Mutations in a nanobody directed at a Sagittula lipocalin-like protein

The starting design is a nanobody (VHH) that lies against its target, a lipocalin-like domain-containing protein from Sagittula, using all three CDR loops and part of its framework. All structures and binding effects described here are predicted by computation and have not been measured. Residues are numbered sequentially along each chain, without an antibody numbering scheme.

Target sequence: MLAACSVAPKAPLSPVPVRNPTTAVASQVNADPARVQGQWVVVQSSKAVAGTPVRIGNGALQIGSDAQAFVARGQGRFASGDTEVWVHWLDDDDRTVAMGTPDGAWFAILDRTGRPGERLNAARDILGWYGYDLSRVMK

Starting design: EVQLVESGGGLVQAGGSLGLSCSASGLTSSIYAMGWYRQAPGKQREFVARIKSDGKTLYADTVKGRFTISRDNAKNTVYLQMNSLKPEDTAVYYCSSETTTLKEYWGQGTLVTVSS

Folding the sequences together gives this model.
Amino acid sequence: MLAACSVAPKAPLSPVPVRNPTTAVASQVNADPARVQGQWVVVQSSKAVAGTPVRIGNGALQIGSDAQAFVARGQGRFASGDTEVWVHWLDDDDRTVAMGTPDGAWFAILDRTGRPGERLNAARDILGWYGYDLSRVMK
Amino acid sequence: EVQLVESGGGLVQAGGSLGLSCSASGLTSSIYAMGWYRQAPGKQREFVARIKSDGKTLYADTVKGRFTISRDNAKNTVYLQMNSLKPEDTAVYYCSSETTTLKEYWGQGTLVTVSS
Repeated sequence: MLAACSVAPKAPLSPVPVRNPTTAVASQVNADPARVQGQWVVVQSSKAVAGTPVRIGNGALQIGSDAQAFVARGQGRFASGDTEVWVHWLDDDDRTVAMGTPDGAWFAILDRTGRPGERLNAARDILGWYGYDLSRVMK
Repeated sequence: EVQLVESGGGLVQAGGSLGLSCSASGLTSSIYAMGWYRQAPGKQREFVARIKSDGKTLYADTVKGRFTISRDNAKNTVYLQMNSLKPEDTAVYYCSSETTTLKEYWGQGTLVTVSS
């Protein structure tokens, strides 16, 4: 449940958020930071094209050349600059991850191989359930 | 200081086999996962294989069935057995380590050349 249901967001980095703020949202509680660390490839995202390399570790989330702080808050949630990134789904093998910002700045589906197979459908369904607008995937 | 040292790279004919190893030293925390990545000239570095401390493995589709990752927990060492090698496998192979304190370390790489 979003703690900021009635709180205005900080000045938007994008004119239109990628998540419906009235939709209930949760994180995957057992997405421990160790499971999320390492190298990933963007499969679908609102802020980066497919194939973009991603690194998580050493206190940072790096998407392509763009790096930001990435500090564990517990329960699959990470502080990152002026926002918070929530892991919404991480498959049992730490292969595919769906994450986003509840404030609607961005979302991403990442996979360690770049080819998630059937995991892509699961990731998309979960993000859609939490109110993310999957039509916003960057081309 | 943490050091990852790869060994086993070299020149091999297509269809042949080669074993790589990587030993981590100087760690102050436990290893969560170790893995192999490769970068061919002019290409983006790509994932090859990863093994978690619990023994679970993950492979890139392009190497599955031909490459086997394994580890020696007592020595903080990871191995990559590469069979049925193809010229497309030619690359610098890098070892990586991820710790339980969320630190990431890389080796300097070892060159594997597969001739036709």

In CDR1, Tyr32 rests on the target's helical Ala34 and Arg35. CDR2 meets target Asp94, Arg95, Arg112 and Thr113, while CDR3 runs past Pro33, Gln37 and Asn58. From the framework, Tyr37 and Trp106 contact target Gln39, and Phe47 lies against Arg112 and Thr113. Each step mutates the parent sequence, meaning the best design so far, and is compared with it.

Step 1 combines R50W and L58Y in CDR2. Binder Arg50 lies against target Arg112 despite their like charges, and Leu58 contacts target Arg95, Arg112 and Thr113. Predicted binding is greatly reduced, and no reliable binding geometry emerges. Two aromatic rings may crowd this patch, but their effects cannot be separated.

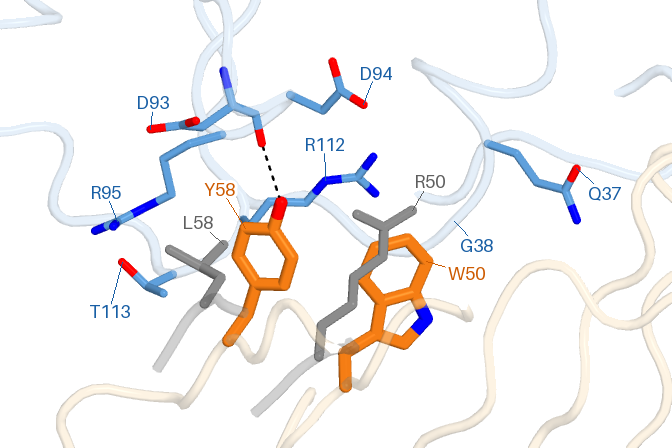
R50W and L58Y near target Arg95, Arg112 and Thr113, with old side chains in gray, new ones in orange and target residues in blue. Dashes in these pictures mark polar contacts in a single prediction; some don't hold up in repeat predictions, and the text doesn't count them.

Step 2 makes E98D in CDR3, where the glutamate touches target Gln37 and Gly38. The mutation is predicted to strengthen binding and enters the parent sequence. Asp98 keeps the charge on a shorter side chain and contacts only Gln37, while binder Leu58 loses touch with target Thr113. These contacts do not explain the gain.

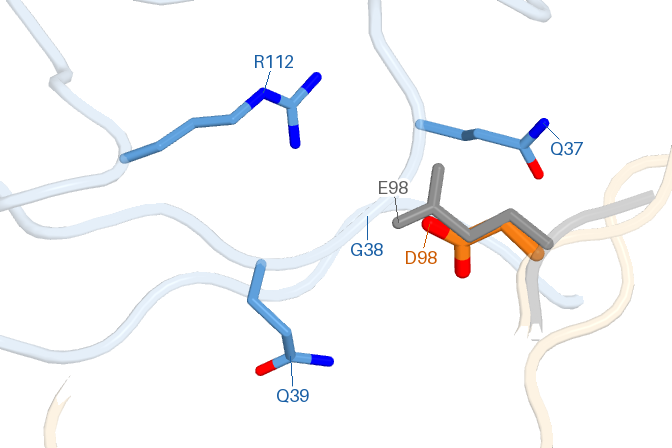
E98D beside target Gln37, Gly38 and Gln39.

Step 3 pairs R50K, opposite target Arg112, with K103M in CDR3, where the lysine only grazes target Gln37 and Asn58. The pair is computed to be strongly unfavorable, leaving the nanobody's placement uncertain. Lysine retains arginine's charge but lacks its flat guanidinium group, which may matter, although neither mutation is tested alone.

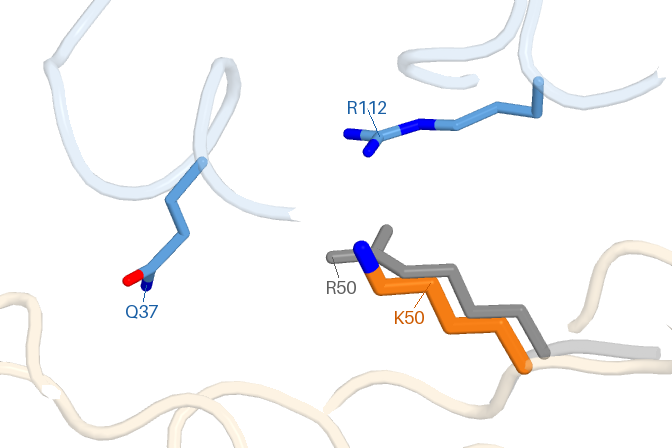
R50K with target Gln37 and Arg112.

Step 4 introduces R50Y and K52R in CDR2, replacing the arginine against target Arg112 and the lysine that forms a salt bridge with target Asp94. Predicted binding is reduced. Tyr50 still contacts Arg112 and Arg52 keeps the bridge, but Arg52 also approaches target Arg35, so repulsion may contribute.

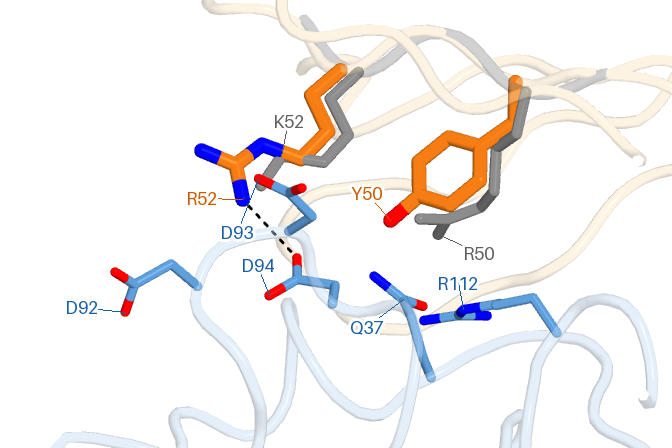
R50Y and K52R near target Asp94 and Arg112.

Step 5 makes Y32W in CDR1 and L102Q in CDR3. Tyr32 rests on target Ala34 and Arg35, while Leu102 covers target Pro33 and Ala34 and shares a backbone hydrogen bond with Asn58. The combination is expected to hurt binding greatly, and it yields no dependable model of the complex. A larger ring and a polar amide could each disturb packing on the target helix.

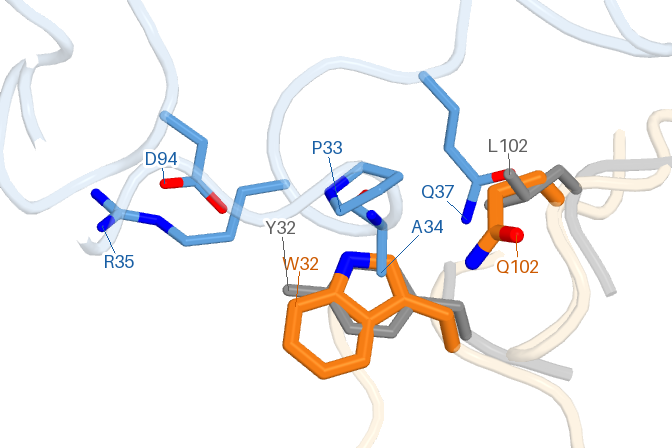
Y32W and L102Q around target Pro33, Ala34 and Arg35.

Step 6 combines K52D, at the salt bridge to target Asp94, with L102S, over target Pro33 and Ala34. It is predicted to weaken binding sharply, with no well-defined bound arrangement. Plausibly, Asp52 repels Asp94 while the small serine gives up nonpolar contact.

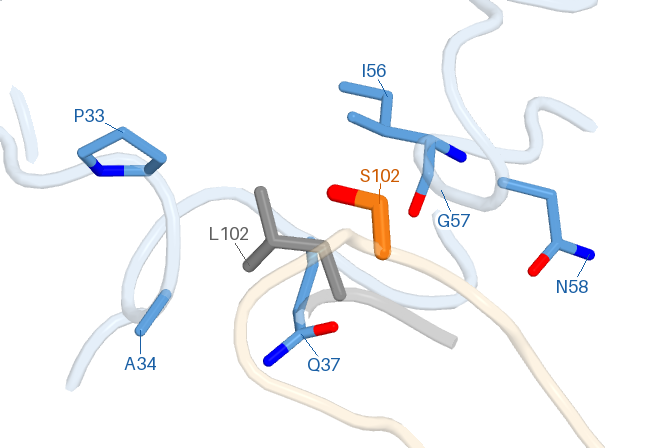
L102S, superimposed on the earlier design's pose, near target Pro33, Ala34 and Asn58.

Step 7 joins Y32I, against target Ala34 and Arg35, to Y59K in CDR2, where the tyrosine brushes target Thr113. Predicted binding is much reduced, and the new contacts cannot be assigned reliably. Losing an aromatic ring at the helix or adding positive charge near an arginine-rich surface could be responsible.

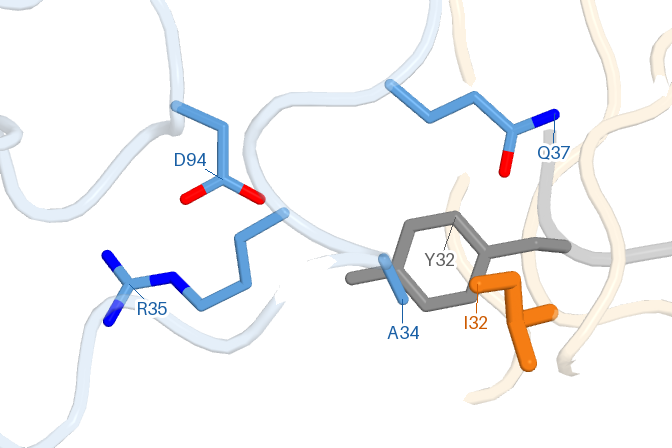
Y32I beside target Ala34, Arg35 and Asp94.

Step 8 makes L102T alone, replacing the leucine over target Pro33 and Ala34. The mutation is computed to be unfavorable. Thr102 keeps Pro33 and the backbone bond to Asn58 but trades Ala34 for Gln37. Elsewhere, binder Leu58 regains target Thr113 and binder Asp61 forms a salt bridge with target Arg115. Poorer nonpolar coverage of the helix seems to outweigh these additions.

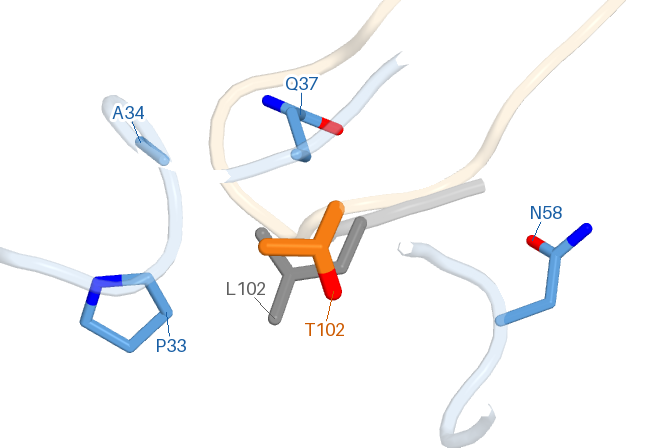
L102T with target Pro33, Ala34, Gln37 and Asn58.

Step 9 tests L58E, where the parent's leucine lies against target Arg95 and Arg112. It is predicted to weaken binding greatly, and the nanobody finds no convincing position. Although an acid might seem suited to two arginines, the site probably depends on nonpolar packing along their side chains.

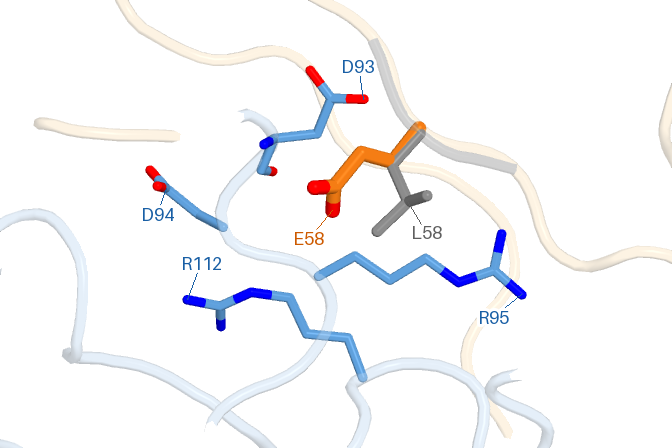
L58E, superimposed on the earlier design's pose, near target Asp94, Arg95 and Arg112.

Step 10 makes K103L, replacing the lysine that skims target Gln37 and Asn58. Predicted binding is essentially unchanged, and the parent sequence is retained. Leu103 settles against Asn58, but this peripheral contact appears to add little.

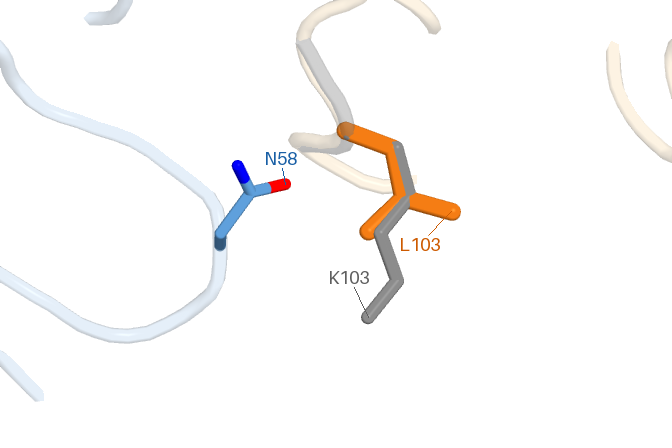
K103L beside target Asn58.

Step 11 combines K103L, at that same edge, with T101D in CDR3, where the threonine has no persistent target contact. Predicted binding is improved, and both mutations join E98D in the parent sequence. Asp101 also lacks a stable partner, and Leu103 only grazes target Gln37 and Asn58. Since K103L alone is neutral, the gain probably comes from T101D or from the pairing, though direct contacts do not account for it.

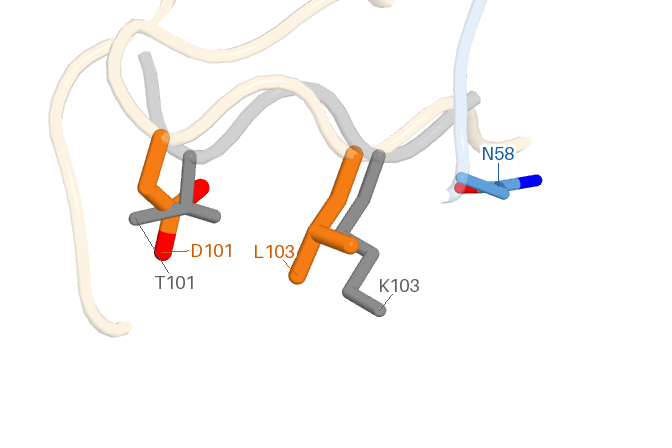
T101D and K103L with target Asn58.

Step 12 introduces Y59G and L103P, at residues in light contact with target Thr113 and with Gln37 and Asn58, respectively. The pair is expected to hurt binding severely, and the bound geometry becomes uncertain. Glycine loosens a backbone and proline restricts it, so either could alter loop shape.

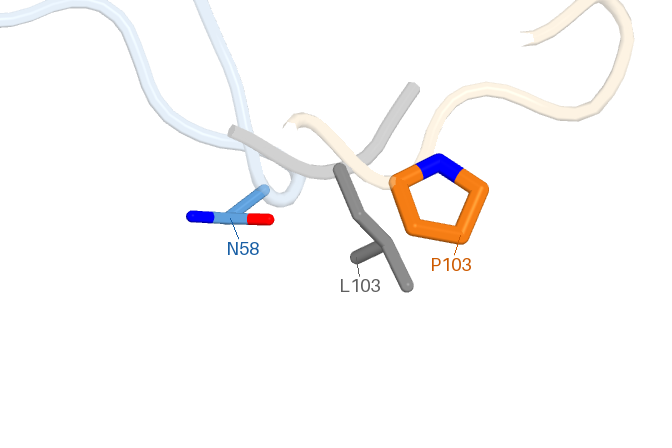
L103P beside target Asn58.

Step 13 makes R50E, reversing the charge of the residue against target Arg112. The mutation is computed to be strongly unfavorable. Glu50 makes no lasting target contact, although binder Lys52 gains packing against target Asp94. No salt bridge replaces the lost contact, suggesting that packing on Arg112 matters more than charge complementarity.

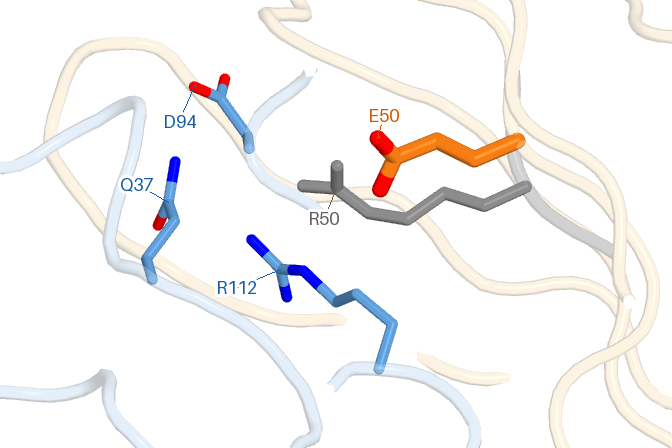
R50E near target Asp94 and Arg112.

Step 14 pairs R50Y, opposite target Arg112, with E104L in CDR3. Glu104 forms a hydrogen bond to target Gln39, a salt bridge with Arg55 and a backbone bond to Asn58. The pair is predicted to weaken binding. Tyr50 maintains its packing, and Leu104 keeps the backbone bond while touching target Gln37, Gly38, Arg55, Gly57 and Asn58. This broader contact may not repay the lost polar interactions, but R50Y could also explain the decline.

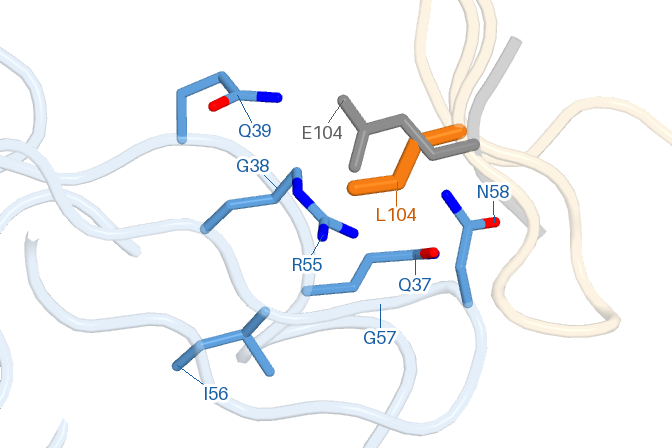
E104L among target Gln39, Arg55, Gly57 and Asn58.

Step 15 tests R50H alone, again replacing the arginine against target Arg112. Predicted binding is greatly reduced. His50 scarcely reaches Arg112, consistent with a need for a longer side chain.

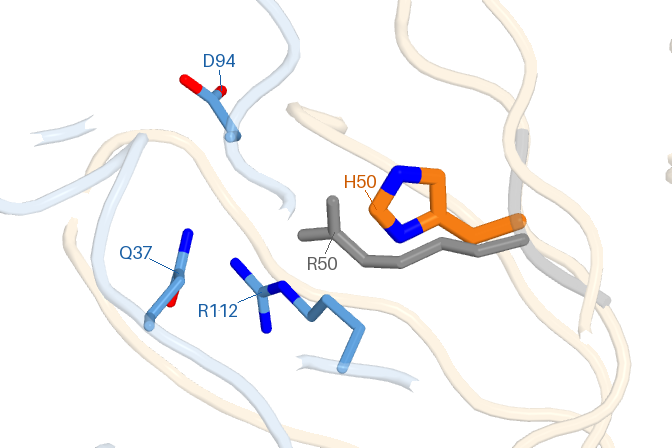
R50H with target Gln37, Asp94 and Arg112.

Step 16 makes T99S and L102Y in CDR3. Thr99 bonds through its backbone to target Gln37, and Leu102 covers target Pro33 and Ala34. The pair is expected to hurt binding greatly. Both positions keep their backbone bonds, and binder Leu103 gains one to Gln37. Tyr102 contacts target Pro33, Gln37, Ile56 and Gly57 and hydrogen-bonds to the Phe70 backbone, but loses Ala34, as threonine does. That loss may matter more than the added contacts, although T99S cannot be excluded.

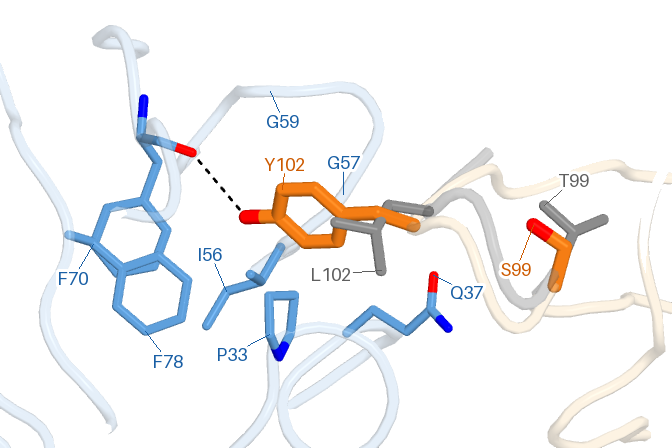
T99S and L102Y near target Pro33, Gln37, Ile56 and Phe70.

The best design overall carries E98D, T101D and K103L. It has a confidently modelled interface and is predicted to bind far better than the starting design.

Final design: EVQLVESGGGLVQAGGSLGLSCSASGLTSSIYAMGWYRQAPGKQREFVARIKSDGKTLYADTVKGRFTISRDNAKNTVYLQMNSLKPEDTAVYYCSSDTTDLLEYWGQGTLVTVSS

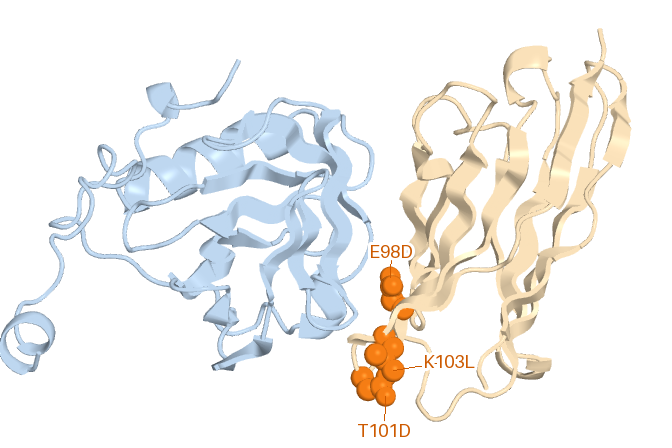
The final complex, with the target in pale blue, the binder in pale orange and the side chains changed by E98D, T101D and K103L as orange spheres.

Against this target, the predictions favor a binder that covers the Pro33 to Arg35 helix with Tyr32 and nonpolar Leu102, and meets target Arg112 with Leu58 and the long, flat-ended Arg50. They also support keeping positive Lys52 opposite target Asp94 and acidic Glu104 beside target Gln39 and Arg55, although positions 32, 52 and 104 are changed only in pairs. CDR3 fares best with the shorter acid at 98 and with Asp101 accompanied by Leu103, while retaining its backbone bonds to target Gln37 and Asn58. The framework aromatics remain in contact but are untested. The predictions disfavor acids at 50 or 58 despite the nearby arginines, polar or bulky replacements for Leu102, and glycine at 59 together with proline at 103.